# Fitting a minibinder to an Acinetobacter mobilization protein

The site on this Acinetobacter mobilization protein posed a mixed chemical problem. A helical stretch rich in arginine and lysine ran into a surface of leucine, isoleucine and phenylalanine, so a binder had to cover nonpolar side chains without stranding the neighbouring charges. The structures and changes in binding described here were all predicted, not measured.

Target sequence, possibly one domain of the protein: MGVESLDQKIAKQEERLKQLKAQKQAVIAREKKKQSEQQRKEDTRRKILLGSYLIKKKENEQDKEKILAELNEYLTEDRDRKLFNL

Starting 92-residue minibinder: SEEEFEEDVEEFVELILKILELIEEDDEENEEEIQKLLEKAVKVLEKIFEKAINSEELLDIFVDKIDKAMAKSDNPPLFWLILLYLMMNAKQ

Backbone model:
Amino acid sequence: MGVESLDQKIAKQEERLKQLKAQKQAVIAREKKKQSEQQRKEDTRRKILLGSYLIKKKENEQDKEKILAELNEYLTEDRDRKLFNL
Amino acid sequence: SEEEFEEDVEEFVELILKILELIEEDDEENEEEIQKLLEKAVKVLEKIFEKAINSEELLDIFVDKIDKAMAKSDNPPLFWLILLYLMMNAKQ
């Protein structure tokens, strides 16, 4: 078995390793995306439930005005403030 | 029915997306149209909430459709702010 034959075997194993690493990275990326999407949906659910709860508690006008005043300080874009008449 | 509910949620999403588009144009001539769409969206949301508040299955459908629509929109933060405005004006 000559040096050139061993070099060919090494190149094949290196290519196989490269392919396996790419497959591993693809699986990791897919799982990370799935986890990220699930977390985003849970965040959206929490936002909707909290919003509904706060709105139910604020049926008087003074609570509504306090929420809007806090929102005005939180928002950074004038376009967004216009949506709420702030 | 579940099918009717999904149609209502899809109508609601389309209204938010149209409102978002008009707001991003930042044209004062759009203000009347935006207001009309907001009023329509409030009424659709009230219909949605009437059903979803008592059904975990319907609430999950609503949440899923809202999350997907917001993520695909050109401006997810603005999408959320429009939704928040509509929720504040909807009667529960």

Initially, binder helix 3 lay along target R40, K41, T44, R45 and I48, while helix 4 met a largely hydrophobic surface including target I55, L68, L83 and F84. Each mutant was made from the template, meaning the best design so far. Residues belong to the binder unless marked as the target's.

## I53->M + P77->E

I53 in helix 2 grazed target K56, and P77 in helix 4 had no consistent partner on the target. Predicted affinity increased, and both mutations entered the template.

M53 only brushed target S52 and E77 made no lasting contact, so the contacts did not explain the gain. Replacing a helical proline may have steadied helix 4, but neither mutation was tested alone.

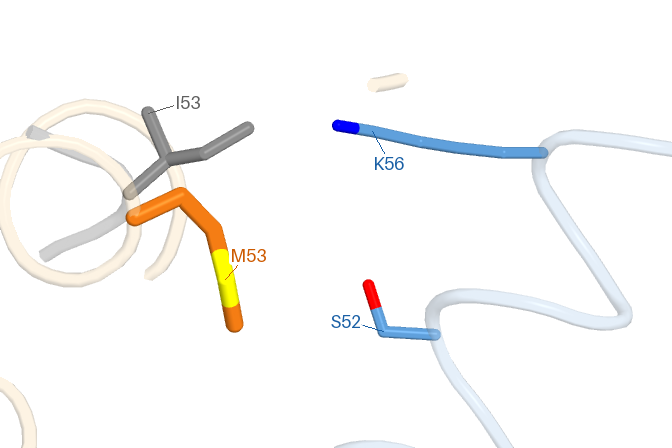
I53->M near target S52 and K56, with the old side chain gray, the new one orange and target residues blue. Here and below, any dashes link polar atoms that lie close in one sampled model; the text goes by what most predictions agree on, which may be fewer bonds.

## L59->W + D60->W

In helix 3, L59 rested against target R45 and D60 formed a salt bridge with target K41. The pair was expected to reduce affinity sharply and was discarded.

The complex could not be modelled reliably. Two indole rings probably crowded the basic stretch, and a complementary charge was removed as well.

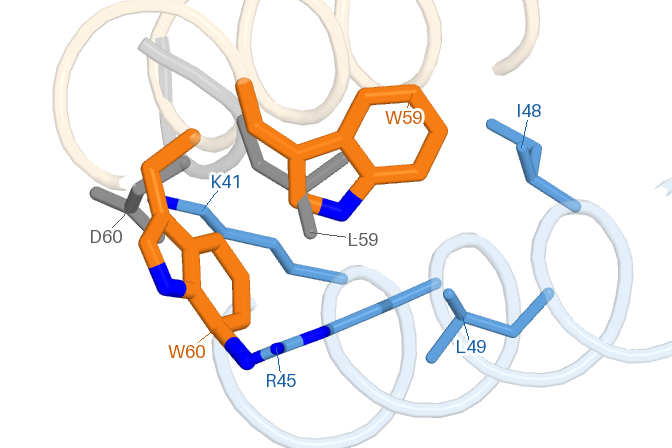
L59->W + D60->W with target K41, R45, I48 and L49.

## E24->M + E56->A

E24 in helix 1 lay just within reach of target R79, while E56 in helix 3 formed a salt bridge with target R45. Predicted affinity was essentially unchanged, and the template stayed.

M24 remained marginal and A56 lost the bridge. However, D60 now paired with target R45, suggesting that a nearby carboxylate could stand in for E56.

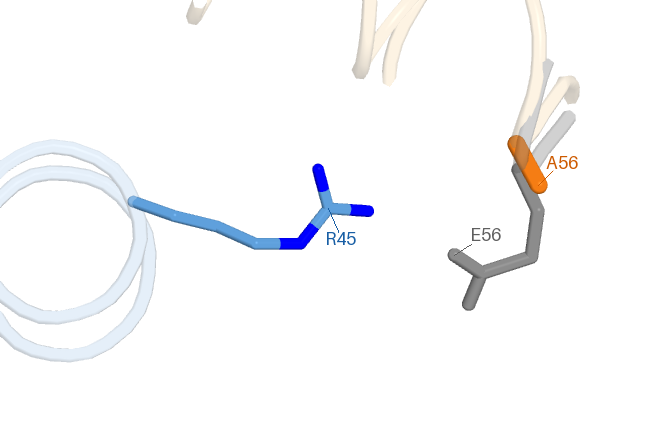
E56->A beside target R45.

## E31->R + I82->M

E31 in helix 2 had no persistent target contact, and I82 in helix 4 skimmed target L83. Expected affinity stayed about level, so neither mutation was kept.

M82 sat more fully against target L83, and R31 found no partner. Elsewhere, D26 gained a salt bridge with target K82 while L81 lost target L75 and D80, so gains and losses may have cancelled.

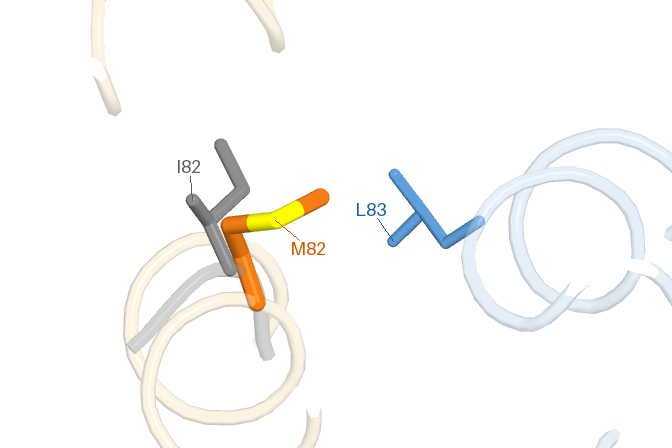
I82->M beside target L83.

## A90->P

A90, in the C-terminal loop, made no regular contact with the target. Proline decreased predicted affinity and was not carried forward.

P90 lightly touched target I55, but M88 lost target I55 and F84, and Q92 lost its hydrogen bond to target S52. Proline restricts the backbone and lacks an amide hydrogen, which plausibly disturbed its neighbours at the end of helix 4.

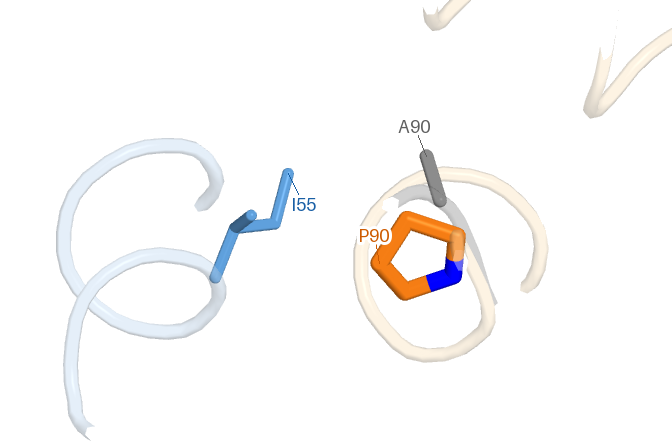
A90->P near target I55.

## D67->Q + Q92->E

D67 in helix 3 lay against target R40, K41 and T44, with a salt bridge to the arginine and a hydrogen bond to the threonine. The terminal Q92 hydrogen-bonded to target S52. Predicted affinity decreased steeply, leaving the template unchanged.

No dependable binding arrangement emerged. Glutamine can hydrogen-bond but has no charge, so losing the salt bridge was a likely cause, although Q92->E could have contributed.

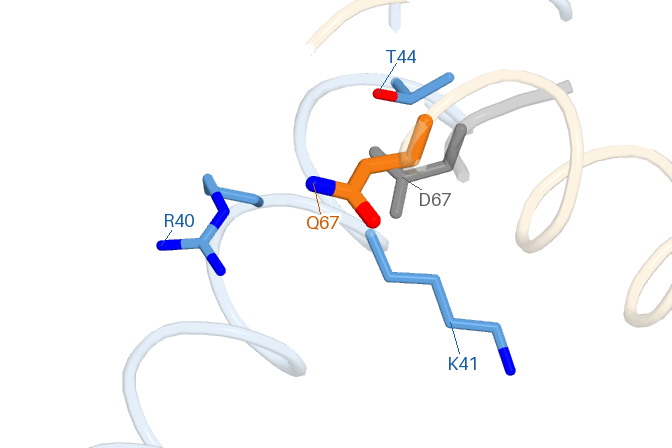
D67->Q with target R40, K41 and T44.

## D67->I + M87->F

D67 held its polar network with target R40 and T44, while M87 in helix 4 lightly touched target I48, G51, S52 and I55. A large decrease in predicted affinity ruled this mutant out.

Its placement on the target was uncertain. Isoleucine could supply neither of the aspartate's polar interactions, and a rigid ring may have fitted poorly in place of flexible methionine.

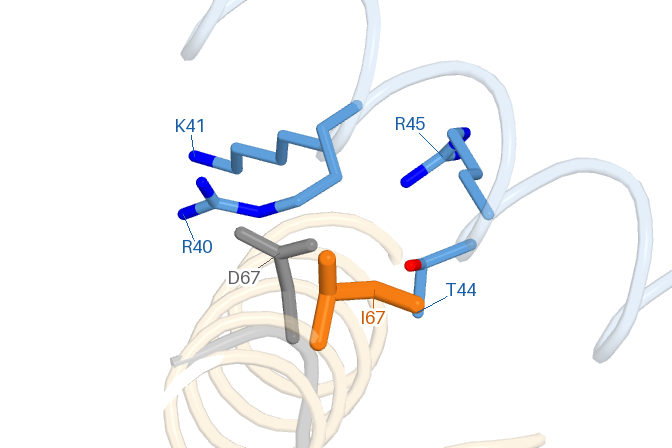
D67->I laid onto the template's pose, with target R40, K41, T44 and R45.

## F62->W + V63->Y + M87->W

In helix 3, F62 contacted target I48, and V63 nestled among target K41, T44 and R45. M87 skirted target I48, G51, S52 and I55. Together the mutations were expected to reduce affinity greatly, and none was retained.

The model gave no trustworthy contacts. All three side chains grew, making overcrowding a reasonable guess without identifying which one mattered.

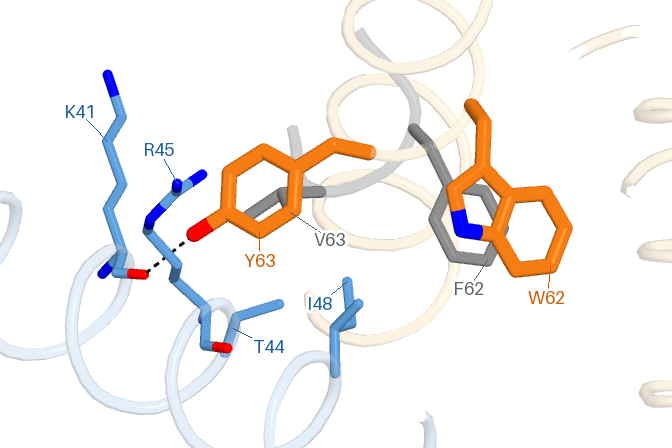
F62->W + V63->Y with target K41, T44, R45 and I48.

## V63->F

This mutation changed only the valine lying against target K41, T44 and R45. Predicted affinity decreased sharply, so V63 stayed.

The binder could no longer be placed with confidence, and here one mutation was responsible. Valine probably fitted closely against the threonine and the aliphatic stems of the basic residues, where a phenyl ring would hold the helices apart.

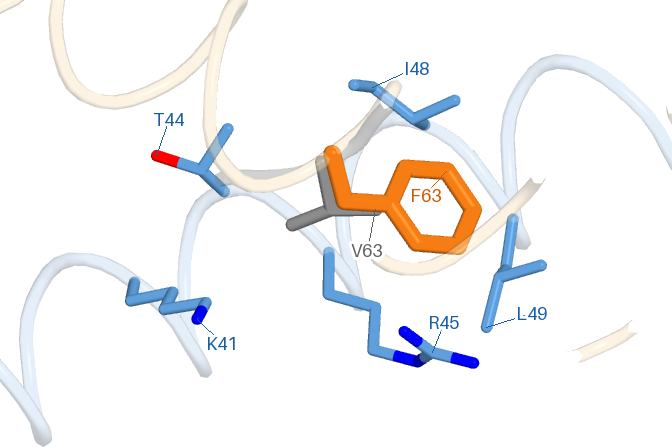
V63->F with target K41, T44, R45, I48 and L49.

## F62->L

F62 leaned on target I48 from helix 3. Leucine was expected to enhance affinity and became part of the template.

L62 kept that contact, while F49 gained target I48 and I55 and M53 settled against target S52. A few contacts disappeared, including the bridge from D60 to target K41. The smaller hydrophobe may have let helix 2 approach more closely.

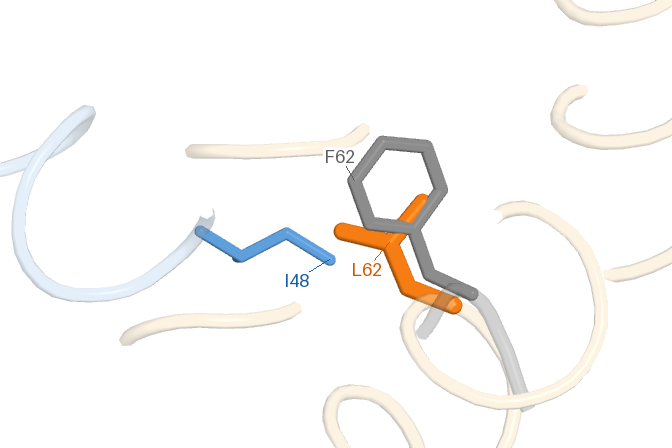
F62->L beside target I48.

## D60->L + V63->F + L84->I

D60 now paired with target R45, and V63 touched target K41, T44, R45 and I48. L84 in helix 4 met target L71 and F84. Predicted affinity fell far below that of the template, which was retained.

No reliable complex was obtained. V63->F had been enough to cause this on the previous template and was the leading suspect, so little could be learned about the other two mutations.

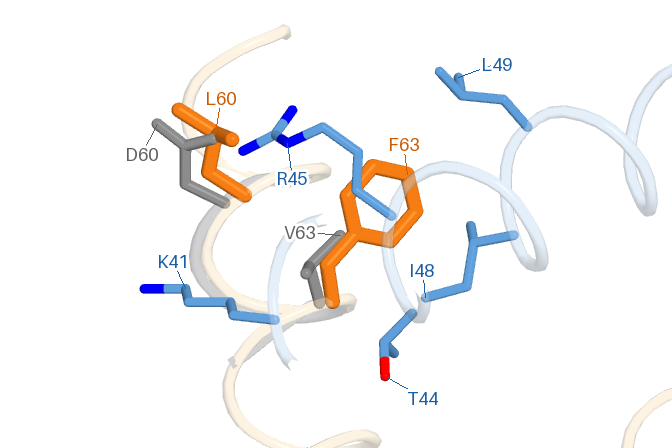
D60->L + V63->F laid onto the template's pose, with target K41, T44, R45, I48 and L49.

## A71->E + M88->L + A90->L

A71 in helix 3 touched target R40, and M88 in helix 4 reached target L54, K58, I67 and L68. A90 contacted target I55 and made a backbone hydrogen bond with target K58. The combination greatly reduced predicted affinity and was dropped.

E71 gained a salt bridge with target R40, but L88 reached only target K58 and F84. L90 kept the hydrogen bond and lost target I55. The lost hydrophobic packing probably outweighed the new ion pair, since branched leucine lacks methionine's reach.

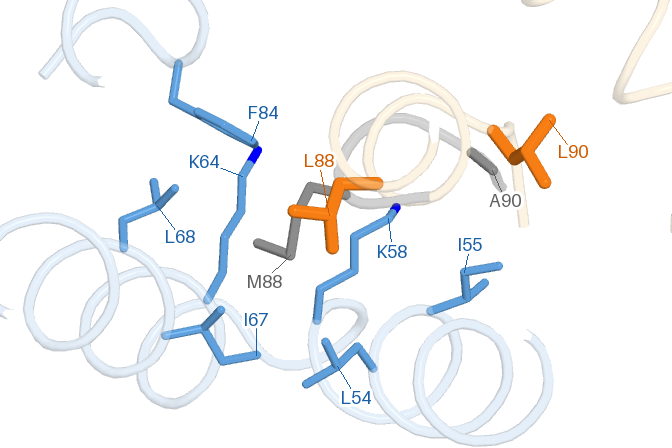
M88->L + A90->L with target L54, I55, K58, K64, I67, L68 and F84.

## I23->W + I66->S + M87->Q

I23 in helix 1 rested on target R79, I66 in helix 3 on target T44 and I48, and M87 on target G51 and I55. Predicted affinity decreased greatly, and the template stood.

The binder shifted. W23 contacted target R79 and L83 and hydrogen-bonded to target R79 and D80. Q87 hydrogen-bonded to the backbone of target I48, while S66 scarcely reached its old partners. The added hydrogen bonds apparently could not repay making two hydrophobic positions polar, though the bulky tryptophan may also have moved the binder.

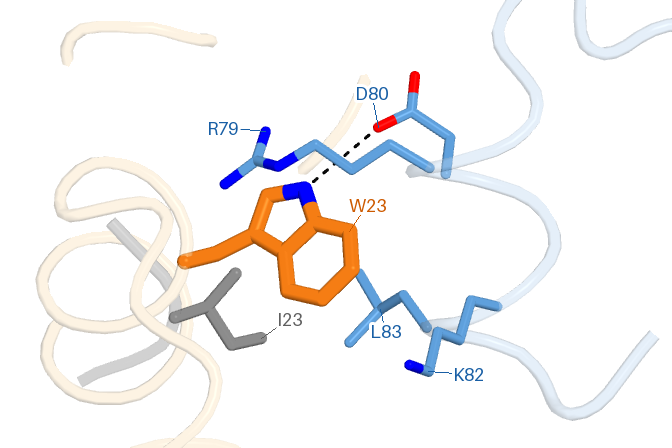
I23->W with target R79, D80, K82 and L83.

## L20->A + L78->R

L20 in helix 1 had no stable target contact, and L78 in helix 4 lay against target R79. This mutant was expected to reduce affinity and was set aside.

R78 formed salt bridges with target E77 and D80 but sat near the positive charge of target R79. A20 stayed out of the interface. Repulsion was one possible cost, and weaker packing within the binder after shortening L20 was another.

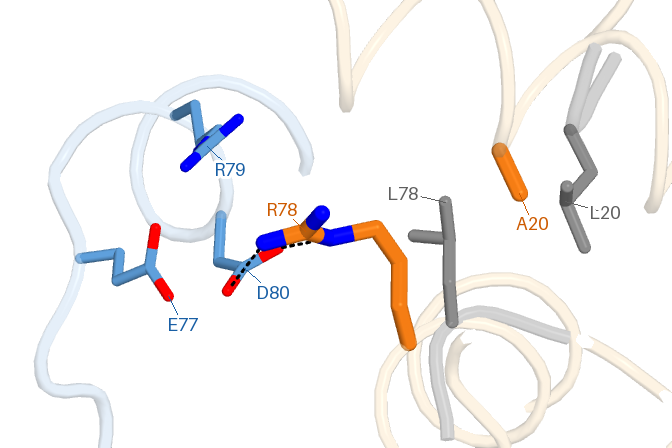
L20->A + L78->R with target E77, R79 and D80.

## I66->F

I66 spanned target T44 and I48. There was no appreciable change in predicted affinity, so the template kept isoleucine.

F66 retained only target I48, while M53 gained target L49 and A71 lost target R40. Unlike position 63, this position seemed to have room for a ring.

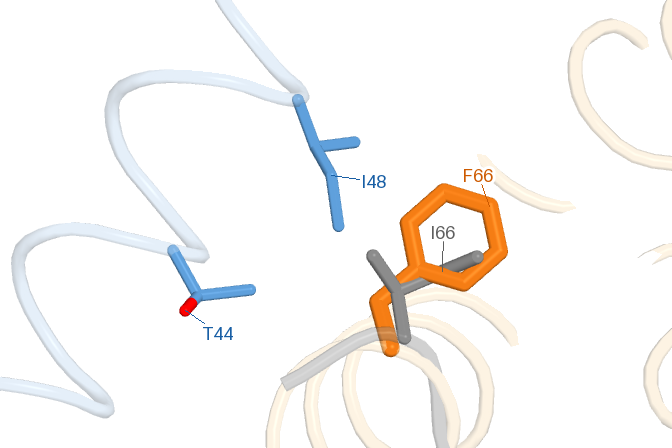
I66->F with target T44 and I48.

## F49->I

F49 in helix 2 covered target I48 and I55. Predicted affinity held roughly steady, and the mutation was not adopted.

I49 touched only target I55. M53 picked up target L49, and L84 lost target L71. An aromatic ring was apparently dispensable here when another hydrophobe took its place.

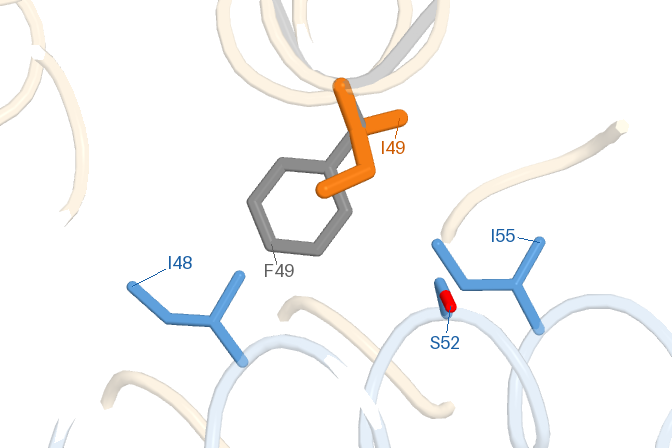
F49->I with target I48, S52 and I55.

## I66->F + L84->A + Y85->A

I66 sat against target T44 and I48. In helix 4, L84 contacted target L71 and F84, and Y85 contacted target L83 and F84. Predicted affinity increased, and all three mutations joined the template.

F66 met target I48, both alanines touched target F84, and A85 also kept target L83. I23 and L81 gained target L83, and W80 gained target T44. Because I66->F alone had been neutral, the gain seemed to need one or both alanines, perhaps together with F66. Shorter side chains may have seated helix 4 more closely.

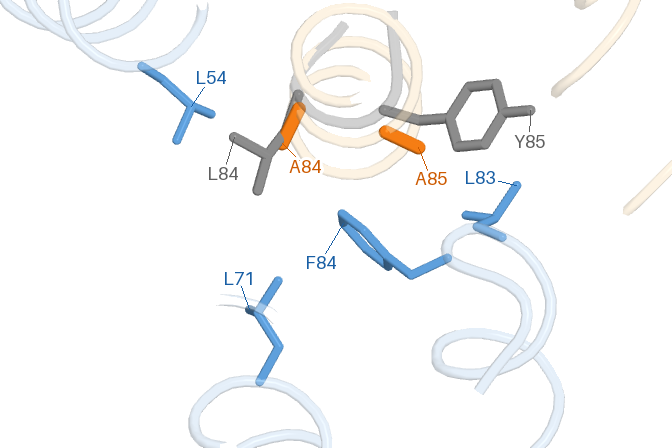
L84->A + Y85->A with target L54, L71, L83 and F84.

## F49->M + L78->R

In this template F49 contacted target I48, while L78 only grazed target D80 and L83. The pair was expected to enhance affinity, and both mutations were kept.

M49 extended across target I48, S52 and I55. R78 again bridged target E77 and D80, and lay against target R79 despite their like charges. I23 and E24 gained backbone hydrogen bonds with that target arginine. Flexible packing and charge pairing could both have helped. The earlier loss with R78 might therefore have reflected L20->A or the different template, but R78 was never tested alone.

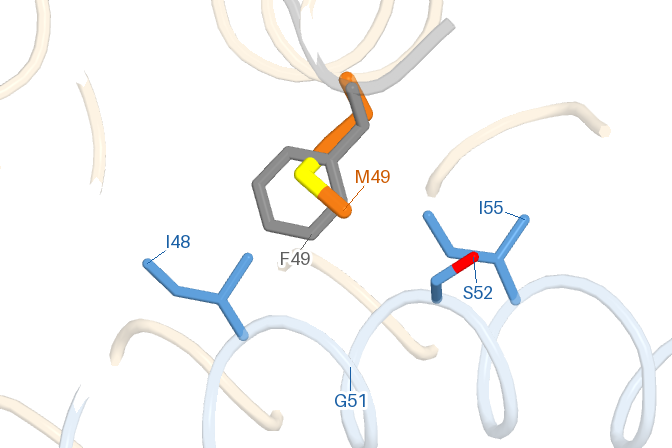
F49->M with target I48, G51, S52 and I55.

## The final design and what the predictions favor

The last template was the best overall, with a confidently modelled interface and far higher predicted affinity than the start. It carried F49->M + I53->M + F62->L + I66->F + P77->E + L78->R + L84->A + Y85->A.

Final sequence: SEEEFEEDVEEFVELILKILELIEEDDEENEEEIQKLLEKAVKVLEKIMEKAMNSEELLDILVDKFDKAMAKSDNPERFWLILAALMMNAKQ

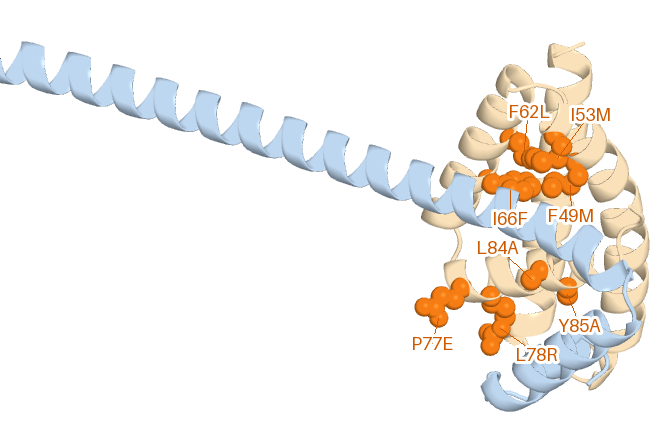
The final complex, with the target pale blue, the binder pale orange and side chains that differ from the start as orange spheres.

Along the target's basic stretch, the predictions favor a compact hydrophobe flanked by carboxylates. V63 filled that role, with D60, D64 and D67 pairing with target R45, K41 and R40, respectively. Around target I48 they favor nonpolar side chains: leucine over phenylalanine at 62, either isoleucine or phenylalanine at 66, and a hydrophobe such as methionine at 49.

On helix 4, the favored combination put small residues at 84 and 85 against target L83 and F84. It kept long, flexible methionines at 87 and 88 to reach target L54, I55, I67 and L68, and accommodated arginine at 78 beside target E77 and D80.

The clearest things to avoid, each shown by a single mutation, are phenylalanine at 63 and proline at 90. On evidence from combinations only, the predictions also disfavor removing the charge at 67, tryptophans at 59 and 60, polar residues at 66 and 87, rings at 87, and leucines at 88 and 90. Overall, they favor side chains sized to fit the surface, and extra salt bridges or hydrogen bonds did not rescue mutants that gave up hydrophobic packing.